Biochemist: What surface does this antibody Fv cover?

Structural biologist: One face of a DUF1876 domain-containing protein from Actinomycetes, where strands, their adjoining loops and a helical stretch lie side by side. Structures and outcomes alike are computed, with each effect coming from a comparison of predicted interfaces rather than a measurement.

Biochemist: The target sequence is: MSSHEKKWSVDIVIDEHDSEEGGSRTRAEARLRTQDTTSLVGVGMARRNPHDTEIPEIGDELATARALADLAHQLIETTVADLEAATRKTVHLDA

The starting design is: VH: EVQLVESGGGLVQPGGSLRLSCAASGFTFDDSEMHWVRQAPGKGLEWVASIEVYYGTTYYADSVKGRFTISADTSKNTAYLQMNSLRAEDTAVYYCARIEYSYFKPYVILYWGQGTLVTVSS VL: DIQMTQSPSSLSASVGDRVTITCRASQSITDLLAWYQQKPGKAPKLLIYSASSLQSGVPSRFSGSRSGTDFTLTISSLQPEDFATYYCQQSFDDRLTFGEGTKVEIK

The predicted pose of the binder on its target:
């Protein structure tokens, strides 16, 4: 049996901007790390209306979810590019 | 019904000043980010300035920074653009625009005023 | 600052044609791109938000797509009321940036 494990990691960095800079804004980065490949970075944003109920975790959760979705989109684009290079055909992948 | 009505445009000489007004109705003004976007004759759209009404935070395009001041008066539901040291290249139709945003709303301009013309000419 | 490069600057087309207009961002803006339509003497009207979401009341012949930093507006079958100027706009940061516009004219 030939079974080999590879480990990839995603680091999430969250940056919260409070009301001093014009309202609450949350920015998240999702950094993909592989052992020997260039890392990808997904980015997500969440903006809060000043009169919305303040639930701090929602901004973090939403920004992080969007960063992960953006990272996933970039991975699919990388896969499409690699397949097109290898097959010399137009490729469409759904996630 | 959301309405944005601009006023204060007109003819002015280079180096002069004008104050534009944007009277707003049909929404909670404090929840808004108010914008000015201009369009020179036959040209494209150029963002000029914005204010987060609740916090008073302002942003400016580099082309107008130091010359223009955006402000808001919540008691009158009105945004203003004070334009000083006007130049010929400031000639444009000036649109007032509103962004209403929250966690789930897109950060886009849904509501535009009709525009007011500013002509800077000798 | 984020630059939006829009092309073509103008095009001529006939009713029924398929029309494509592109914008390229100078950096990643994720899917935070909108498309606007403007007719002479009128304020712009939102067509597409979040790169591919159709605004309420906009005909389904309009569609948007994203590939990396490249964004496309497509009109599948051009109608007489679609002759206008189209603008893309990024909303990734607090400084809104518009593309230079694409004028769609009758051939």
């Amino acid at each position: 049996m030939s079974s080999h494990e590879k480990k990839w990691s995603v680091d999430i960095v969250i940056d919260e901007h409070d009301s001093e800079e014009g309202g609450s804004r949350t920015r998240a980065e999702a950094r993909l790390r592989t052992q020997d490949t260039t890392s990808l970075v997904g980015v997500g944003m969440a903006r809060r209306n000043p009169h919305d109920t303040e639930i701090p975790e929602i901004g973090d959760e939403l920004a992080t979810a969007r960063a992960l979705a953006d990272l996933a989109h970039q991975l699919i684009e990388t896969t499409v590019a690699d397949l097109e290079a290898a097959t010399r055909k137009t490729v469409h992948l759904d996630a | 019904e959301v309405q944005l009505v601009e006023s204060g445009g007109g003819l002015v000489q280079p180096g002069g000043s004008l104050r534009l007004s944007c009277a707003a109705s049909g929404f909670t003004f404090d929840d808004s980010e108010m914008h000015w976007v201009r369009q020179a004759p036959g040209k494209g759209l150029e963002w000029v300035a914005s204010i987060e009404v609740y916090y008073g935070t302002t942003y400016y395009a580099d082309s107008v920074k130091g010359r223009f001041t955006i402000s808001a008066d919540t008691s009158k539901n009105t945004a203003y653009l004070q334009m000083n040291s006007l130049r010929a290249e400031d000639t444009a139709v000036y649109y007032c625009a509103r962004i209403e945003y929250s966690y789930f709303k897109p950060y886009v301009i849904l509501y535009w005023g009709q525009g007011t013309l500013v002509t800077v000419s000798s | 600052d984020i630059q939006m490069t829009q092309s073509p600057s103008s095009l001529s087309a006939s009713v029924g044609d398929r029309v494509t207009i592109t914008c390229r961002a100078s950096q990643s803006i994720t899917d935070l791109l909108a498309w606007y339509q403007q007719k002479p003497g009128k304020a712009p009207k939102l067509l597409i938000y979040s790169a591919s979401s159709l605004q309420s009341g906009v005909p389904s012949r309009f569609s948007g797509s994203r590939s990396g930093t490249d964004f496309t507006l497509t009109i599948s079958s051009l109608q007489p009321e679609d002759f206008a100027t189209y603008y893309c706009q990024q909303s990734f940061d607090d400084r809104l940036t518009f593309g230079e516009g694409t004028k769609v004219e009758i051939k």

How do they meet?

Structural biologist: Numbering runs sequentially along each chain, not by an antibody scheme. I call binder residues heavy or light, and the rest are the target's. The heavy loops cover strand residues Arg25 and Arg47, the loop from Arg48 to His51, and helical Ile58 and Leu62. The light chain reaches Val43, Asp70 and Glu77.

Biochemist: The first candidate changes heavy Ile99 to Leu and heavy Phe104 to Asp, both in CDR-H3. What happens?

Structural biologist: It is predicted to bind more tightly, and becomes the best design so far. Neither original residue holds a steady contact, and afterward only heavy Leu99 grazes Arg47. Elsewhere, heavy Glu33 gains a salt bridge to Arg47 while heavy Glu52 loses one to Arg25. The benefit may be indirect, and neither swap can claim it alone.

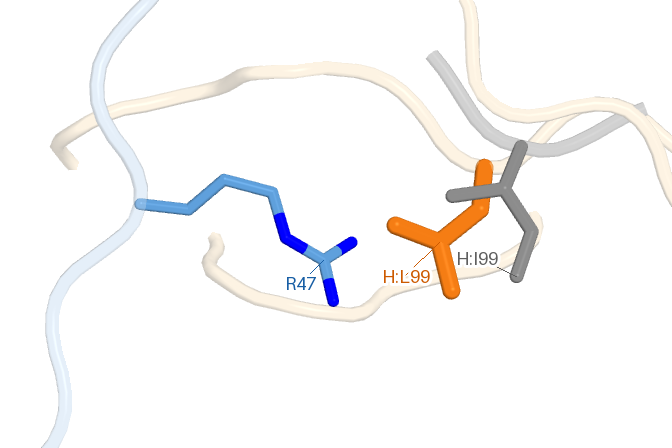
Heavy Ile99 to Leu beside Arg47, with the old side chain gray, the new one orange and target residues blue. Only one of the repeated predictions is pictured each time, with dashes for its possible hydrogen bonds; a bond that most other predictions lack is treated as absent in the text.

Biochemist: What about heavy Tyr55 to Met, in CDR-H2?

Structural biologist: A large predicted loss, with no reliable binding arrangement. The tyrosine lies against Gly22, Gly23, Ser24 and Pro50. Glycine and proline offer surfaces that suit a flat ring, which flexible methionine probably cannot replace.

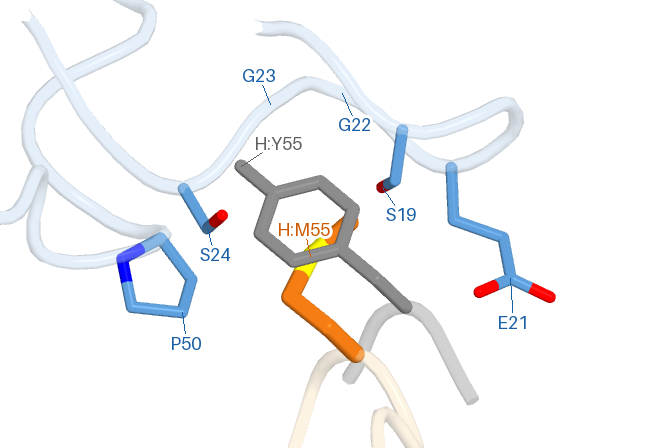
Heavy Tyr55 to Met near Gly22, Gly23, Ser24 and Pro50.

Biochemist: And heavy Leu99 to Tyr?

Structural biologist: That is predicted to be harmless, but no improvement, so leucine stays. Either side chain only brushes Arg47, so the ring apparently finds little extra to grip.

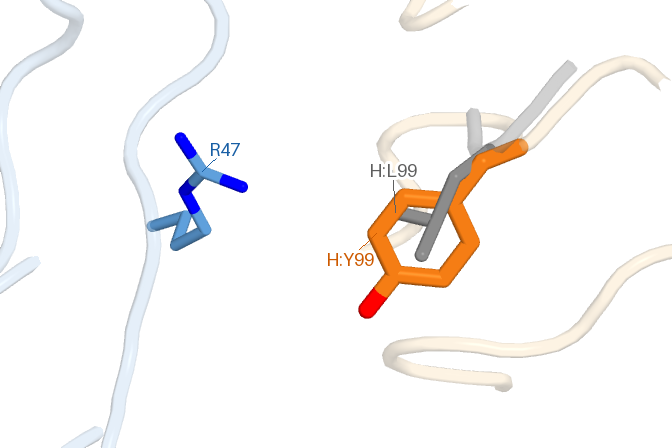
Heavy Leu99 to Tyr beside Arg47.

Biochemist: Suppose heavy Glu52 goes to Gln, Leu99 to Ile, Tyr101 to Ser and Tyr107 to Asn.

Structural biologist: That is predicted to impair binding severely, and the model cannot place the antibody with confidence. Heavy Tyr101 normally covers Ser24, Arg47, Asn49 and Pro50, while heavy Tyr107 covers Arg25, Met45 and Arg47. Shrinking both plausibly removes too much surface, though the other swaps may contribute.

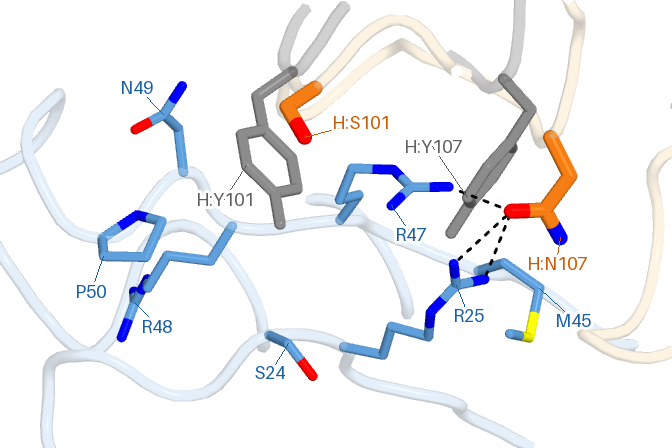
Heavy Tyr101 to Ser and Tyr107 to Asn near Arg25, Met45, Arg47 and Asn49.

Biochemist: Next are heavy Tyr54 to Leu, Tyr103 to Arg and Tyr107 to Val, with light Thr30 to Lys.

Structural biologist: The set is computed to be strongly unfavorable, with no trustworthy pose. It removes rings from Pro50 and His51, from Ile58 and Leu62, and from Met45. Heavy Arg103 would also bring positive charge near Arg48 and Arg66, but I cannot single out a cause.

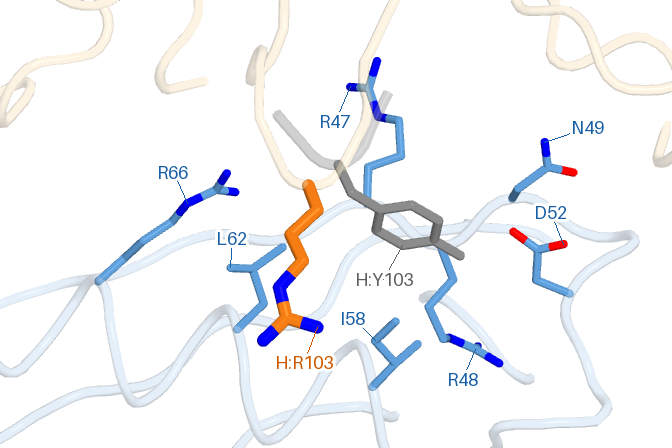
Heavy Tyr103 to Arg, laid onto the earlier design's pose, near Arg48, Asp52, Ile58, Leu62 and Arg66.

Biochemist: How about heavy Tyr101 to Trp with heavy Tyr107 to Phe?

Structural biologist: A predicted gain, and both are carried forward. Heavy Trp101 lies along Arg47, Arg48 and Asn49. Heavy Phe107 gives up the tyrosine's hydrogen bond to the Ala46 backbone but rests against Ala46, still covering Arg25, Met45 and Arg47. Heavy Asp31 also shifts its hydrogen bond from His51 to Asn49. The pair may simply fit this strand better.

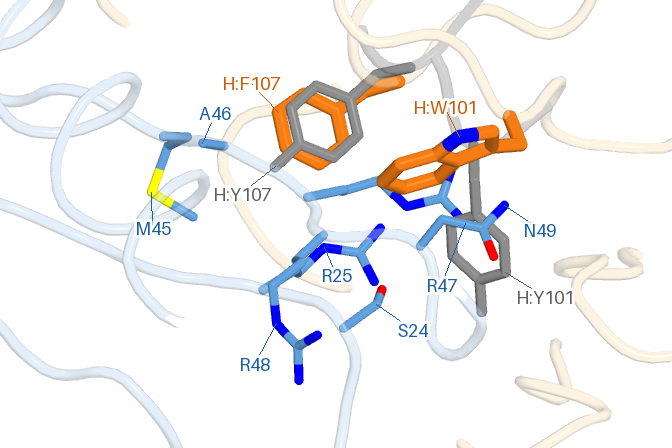
Heavy Tyr101 to Trp and Tyr107 to Phe near Arg25, Met45, Ala46, Arg47 and Asn49.

Biochemist: What does heavy Tyr103 to Lys do?

Structural biologist: It is predicted to be harmful. The tyrosine nestles against Ile58 and Leu62 and hydrogen-bonds to Asp52 and the Asn49 backbone, while its own backbone bonds to Arg66. Lysine loses those bonds and only skims the helix. This site seems to want a nonpolar ring with a polar tip.

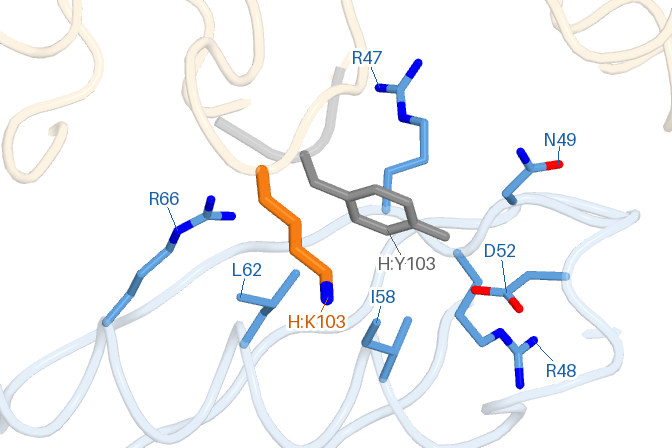
Heavy Tyr103 to Lys among Asn49, Asp52, Ile58, Leu62 and Arg66.

Biochemist: And heavy Glu52 to Gly with heavy Tyr54 to Ala?

Structural biologist: That candidate is predicted to bind more weakly. Glycine forfeits the salt bridge to Arg25 and the hydrogen bond to the Ser24 backbone, while alanine keeps Pro50 but no longer reaches His51. New light-chain backbone bonds to Arg25 apparently do not compensate.

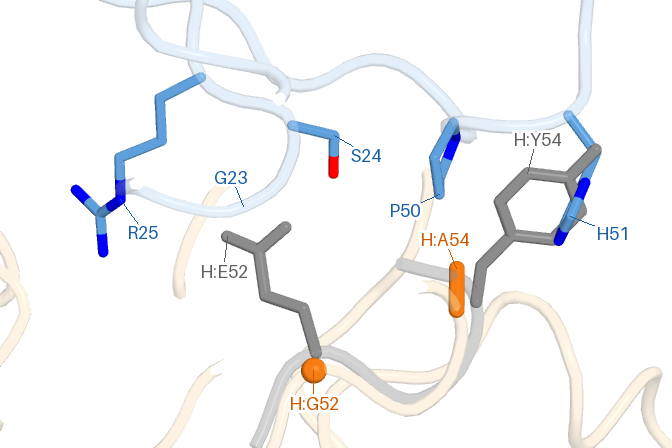
Heavy Glu52 to Gly and Tyr54 to Ala near Ser24, Arg25, Pro50 and His51.

Biochemist: Now heavy Asp31 to Glu and light Leu32 to Tyr, in each chain's first CDR.

Structural biologist: Together they are computed to be unfavorable. Heavy Glu31 keeps the Asn49 bond and adds a backbone bond to Arg47, but leaves Pro50. Light Tyr32 adds a bond to the Met45 backbone. Meanwhile heavy Glu100 loses its backbone bond to Arg47, so the longer side chains may disturb their neighbors.

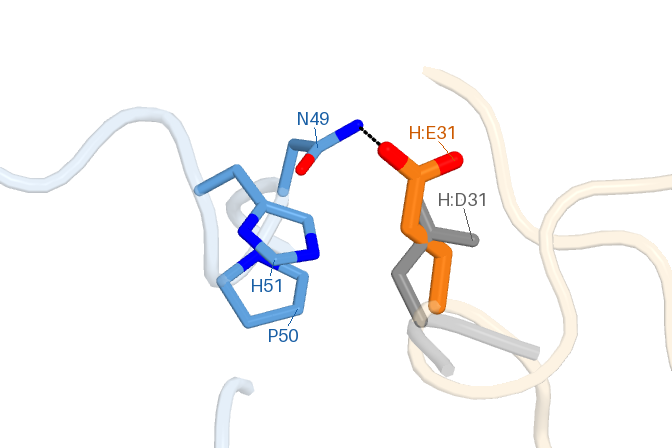
Heavy Asp31 to Glu beside Asn49, Pro50 and His51.

Biochemist: What of heavy Asp31 to Leu, Tyr55 to Ile and Leu99 to Gly, plus light Thr30 to Val?

Structural biologist: A large predicted loss, and no convincing complex emerges. Leucine cannot replace the aspartate's hydrogen bond to Asn49, and the ring against Gly22 and Gly23 is gone again. That echoes the methionine swap, without isolating the cause.

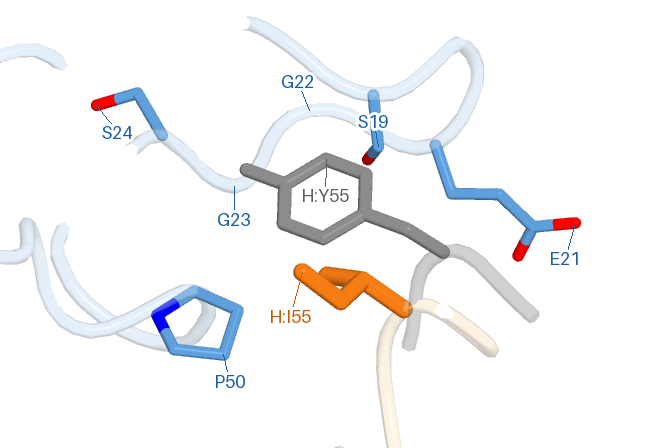
Heavy Tyr55 to Ile near Gly22, Gly23, Ser24 and Pro50.

Biochemist: And heavy Asp31 to Leu paired with heavy Tyr103 to Asp?

Structural biologist: It is predicted to bind far more weakly, with its placement uncertain. Both original residues hydrogen-bond to Asn49. Heavy Asp103 would also put a short, charged group near Asp52 and the nonpolar Ile58 and Leu62, probably a poor match.

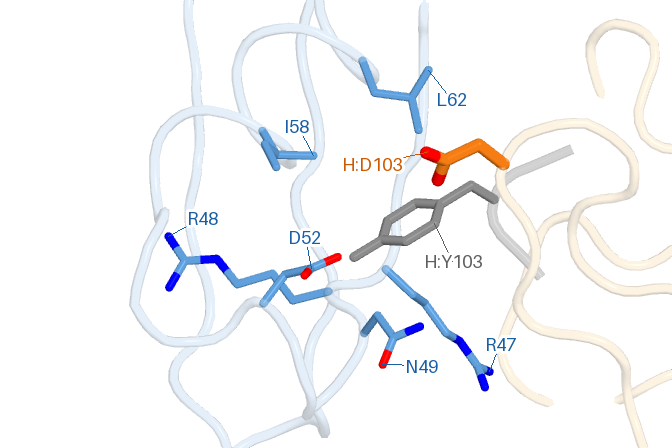
Heavy Tyr103 to Asp near Asn49, Asp52, Ile58 and Leu62.

Biochemist: Take heavy Glu52 to Tyr with light Phe92 to Trp, in CDR-L3.

Structural biologist: The pair is predicted to impair binding. Heavy Tyr52 meets Gly23 and Arg47 but gives up the bonds to Ser24 and Arg25. Light Trp92 keeps Val43 and adds Met45 and a backbone bond to Arg25, while heavy Phe107 loses Met45. The added bulk may not repay the missing salt bridge.

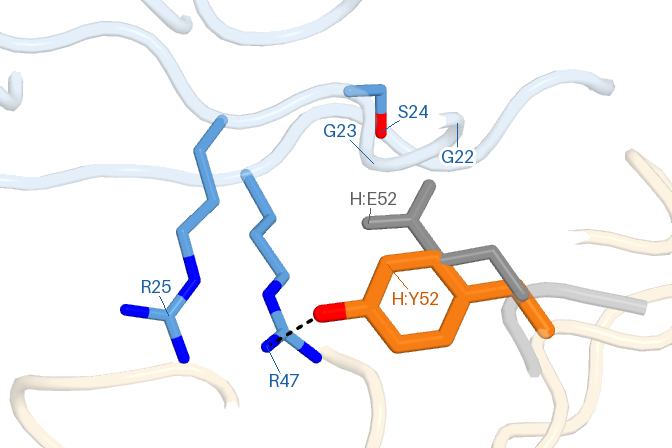
Heavy Glu52 to Tyr near Gly23, Ser24, Arg25 and Arg47.

Biochemist: What about heavy Asp31 to Gly and heavy Phe107 to Trp?

Structural biologist: A predicted loss. Tryptophan covers the same residues as phenylalanine, whereas glycine drops the Asn49 bond and hardly reaches that loop. Heavy Glu33 also loses its salt bridge to Arg25. The contacts point toward the glycine, though either swap could be responsible.

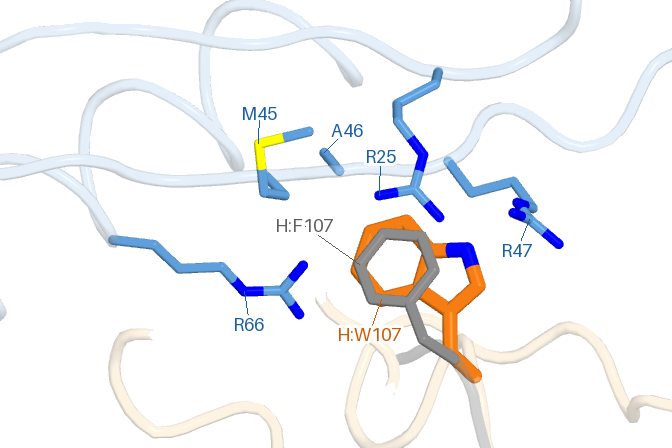
Heavy Phe107 to Trp beside Arg25, Met45, Ala46 and Arg47.

Biochemist: And heavy Pro106 to Glu, in CDR-H3?

Structural biologist: It is predicted to improve binding, and joins the best design so far. Proline merely leans on Arg66. Glutamate forms a salt bridge with it, lies against Arg47, and hydrogen-bonds to Arg47 through both side chain and backbone. An acid probably suits the space between these arginines, and it also supplies the backbone NH that proline lacks.

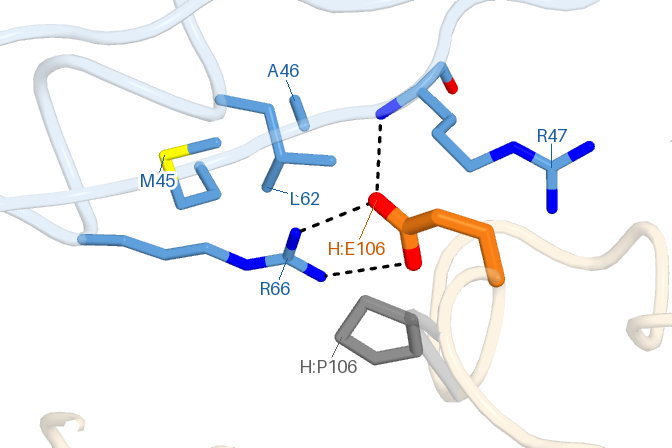
Heavy Pro106 to Glu near Arg47 and Arg66.

Biochemist: Suppose heavy Trp101 goes to Ser and heavy Glu106 returns to Pro.

Structural biologist: That is predicted to be harmful. Proline surrenders the bonds to Arg47 and Arg66, and serine retains only a glancing contact with Arg47. Undoing the previous gain could be explanation enough, so the serine's share is unclear.

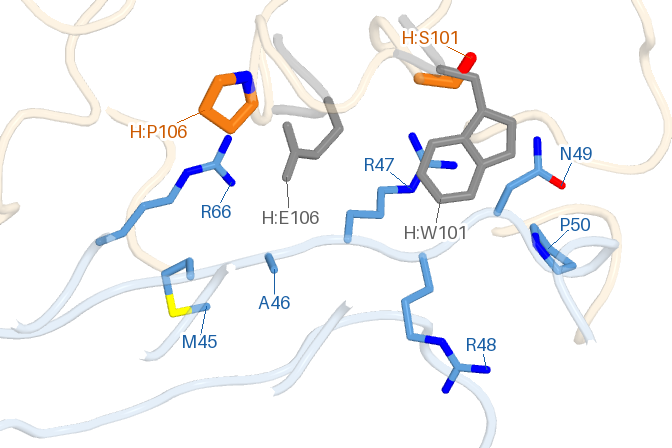
Heavy Trp101 to Ser and Glu106 to Pro near Arg47, Arg48, Asn49 and Arg66.

Biochemist: What about heavy Trp101 to Ile alone?

Structural biologist: It is computed to be about neutral, and tryptophan stays. The ring spans Arg47 through Pro50, whereas isoleucine just brushes Arg47 and Asn49. Light Phe92 picks up Met45, perhaps compensating, but the large ring looks dispensable here.

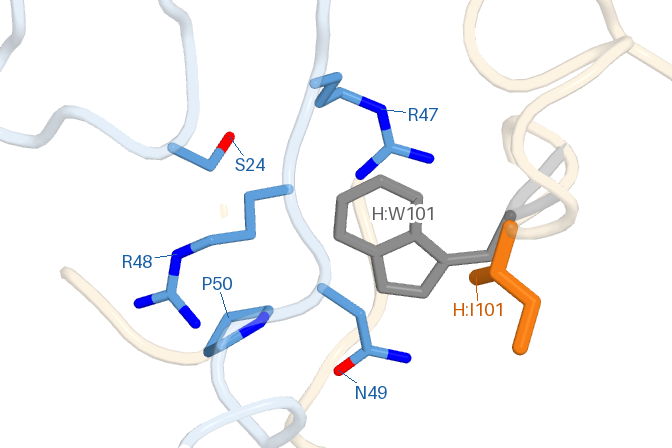
Heavy Trp101 to Ile beside Arg47, Arg48, Asn49 and Pro50.

Biochemist: Next come heavy Phe107 to Met and Val108 to Tyr, with light Gln55 to Glu and Asp94 to Glu.

Structural biologist: The combination is computed to be favorable, and all four are kept. Heavy Met107 holds Ala46 and Arg47 but releases Arg25 and Met45. Light Glu94 rests against Arg25 without the former salt bridge, and heavy Glu33 settles against Arg47. Heavy position 108 and light position 55, in CDR-L2, have no steady contact before or after. These contacts do not explain the gain.

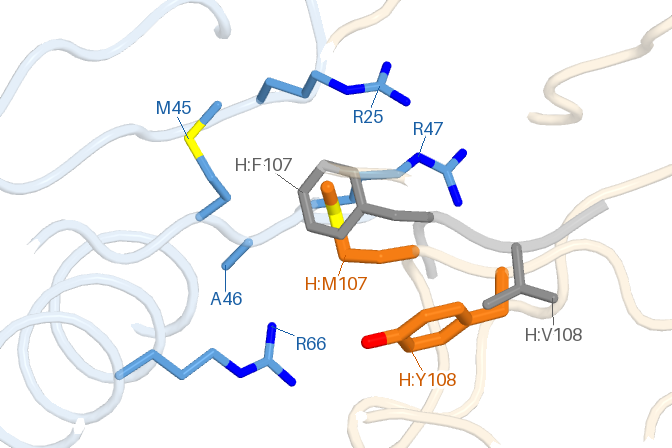
Heavy Phe107 to Met and Val108 to Tyr, with Arg25, Met45, Ala46, Arg47 and Arg66.

Biochemist: And heavy Glu52 to Thr with heavy Tyr103 to Ile?

Structural biologist: That is predicted to bind much more weakly. Threonine loses the Arg25 salt bridge and scarcely reaches Ser24. Isoleucine keeps only the backbone bond to Arg66, abandoning Arg48, Asn49, Asp52, Ile58 and Leu62. Both replacements seem too short for these sites.

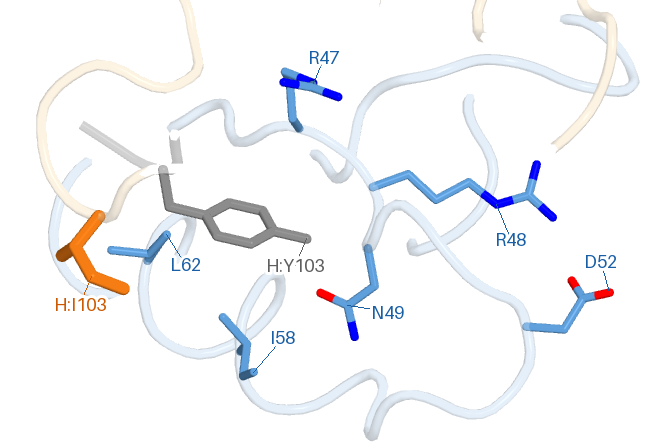
Heavy Tyr103 to Ile near Arg48, Asn49, Asp52, Ile58 and Leu62.

Biochemist: Which design comes out best overall?

Structural biologist: The candidate that introduces heavy Met107. It has a confidently modelled interface and is predicted to bind far more tightly than the start. It carries heavy Leu99, Trp101, Asp104, Glu106, Met107 and Tyr108, with light Glu55 and Glu94.

Its sequence is: VH: EVQLVESGGGLVQPGGSLRLSCAASGFTFDDSEMHWVRQAPGKGLEWVASIEVYYGTTYYADSVKGRFTISADTSKNTAYLQMNSLRAEDTAVYYCARLEWSYDKEMYILYWGQGTLVTVSS VL: DIQMTQSPSSLSASVGDRVTITCRASQSITDLLAWYQQKPGKAPKLLIYSASSLESGVPSRFSGSRSGTDFTLTISSLQPEDFATYYCQQSFDERLTFGEGTKVEIK

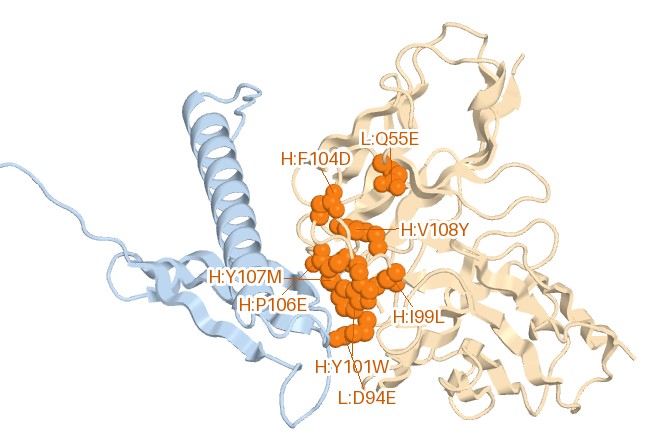
The whole final complex, with the target pale blue, the binder pale orange and side chains that differ from the start as orange spheres.

Biochemist: So what does this target want from a binder?

Structural biologist: The predictions favor acids facing its arginines: heavy Glu106 at Arg47 and Arg66, and, less directly tested, heavy Glu33 and Glu52 around Arg25. They also favor tyrosine at heavy 55, against the glycine-rich loop, and at heavy 103, spanning Asp52 and the nonpolar helix. Heavy Asp31 and Tyr54 look worth keeping beside Asn49 to His51, though they change only alongside other swaps.

Heavy 99, 101 and 107 are more accommodating, accepting aromatic or other sizable nonpolar side chains. The predictions discourage losing the ring at heavy 55 or 103, putting a charge at 103, restoring proline at 106, or removing the acid at 52 along with other interface side chains.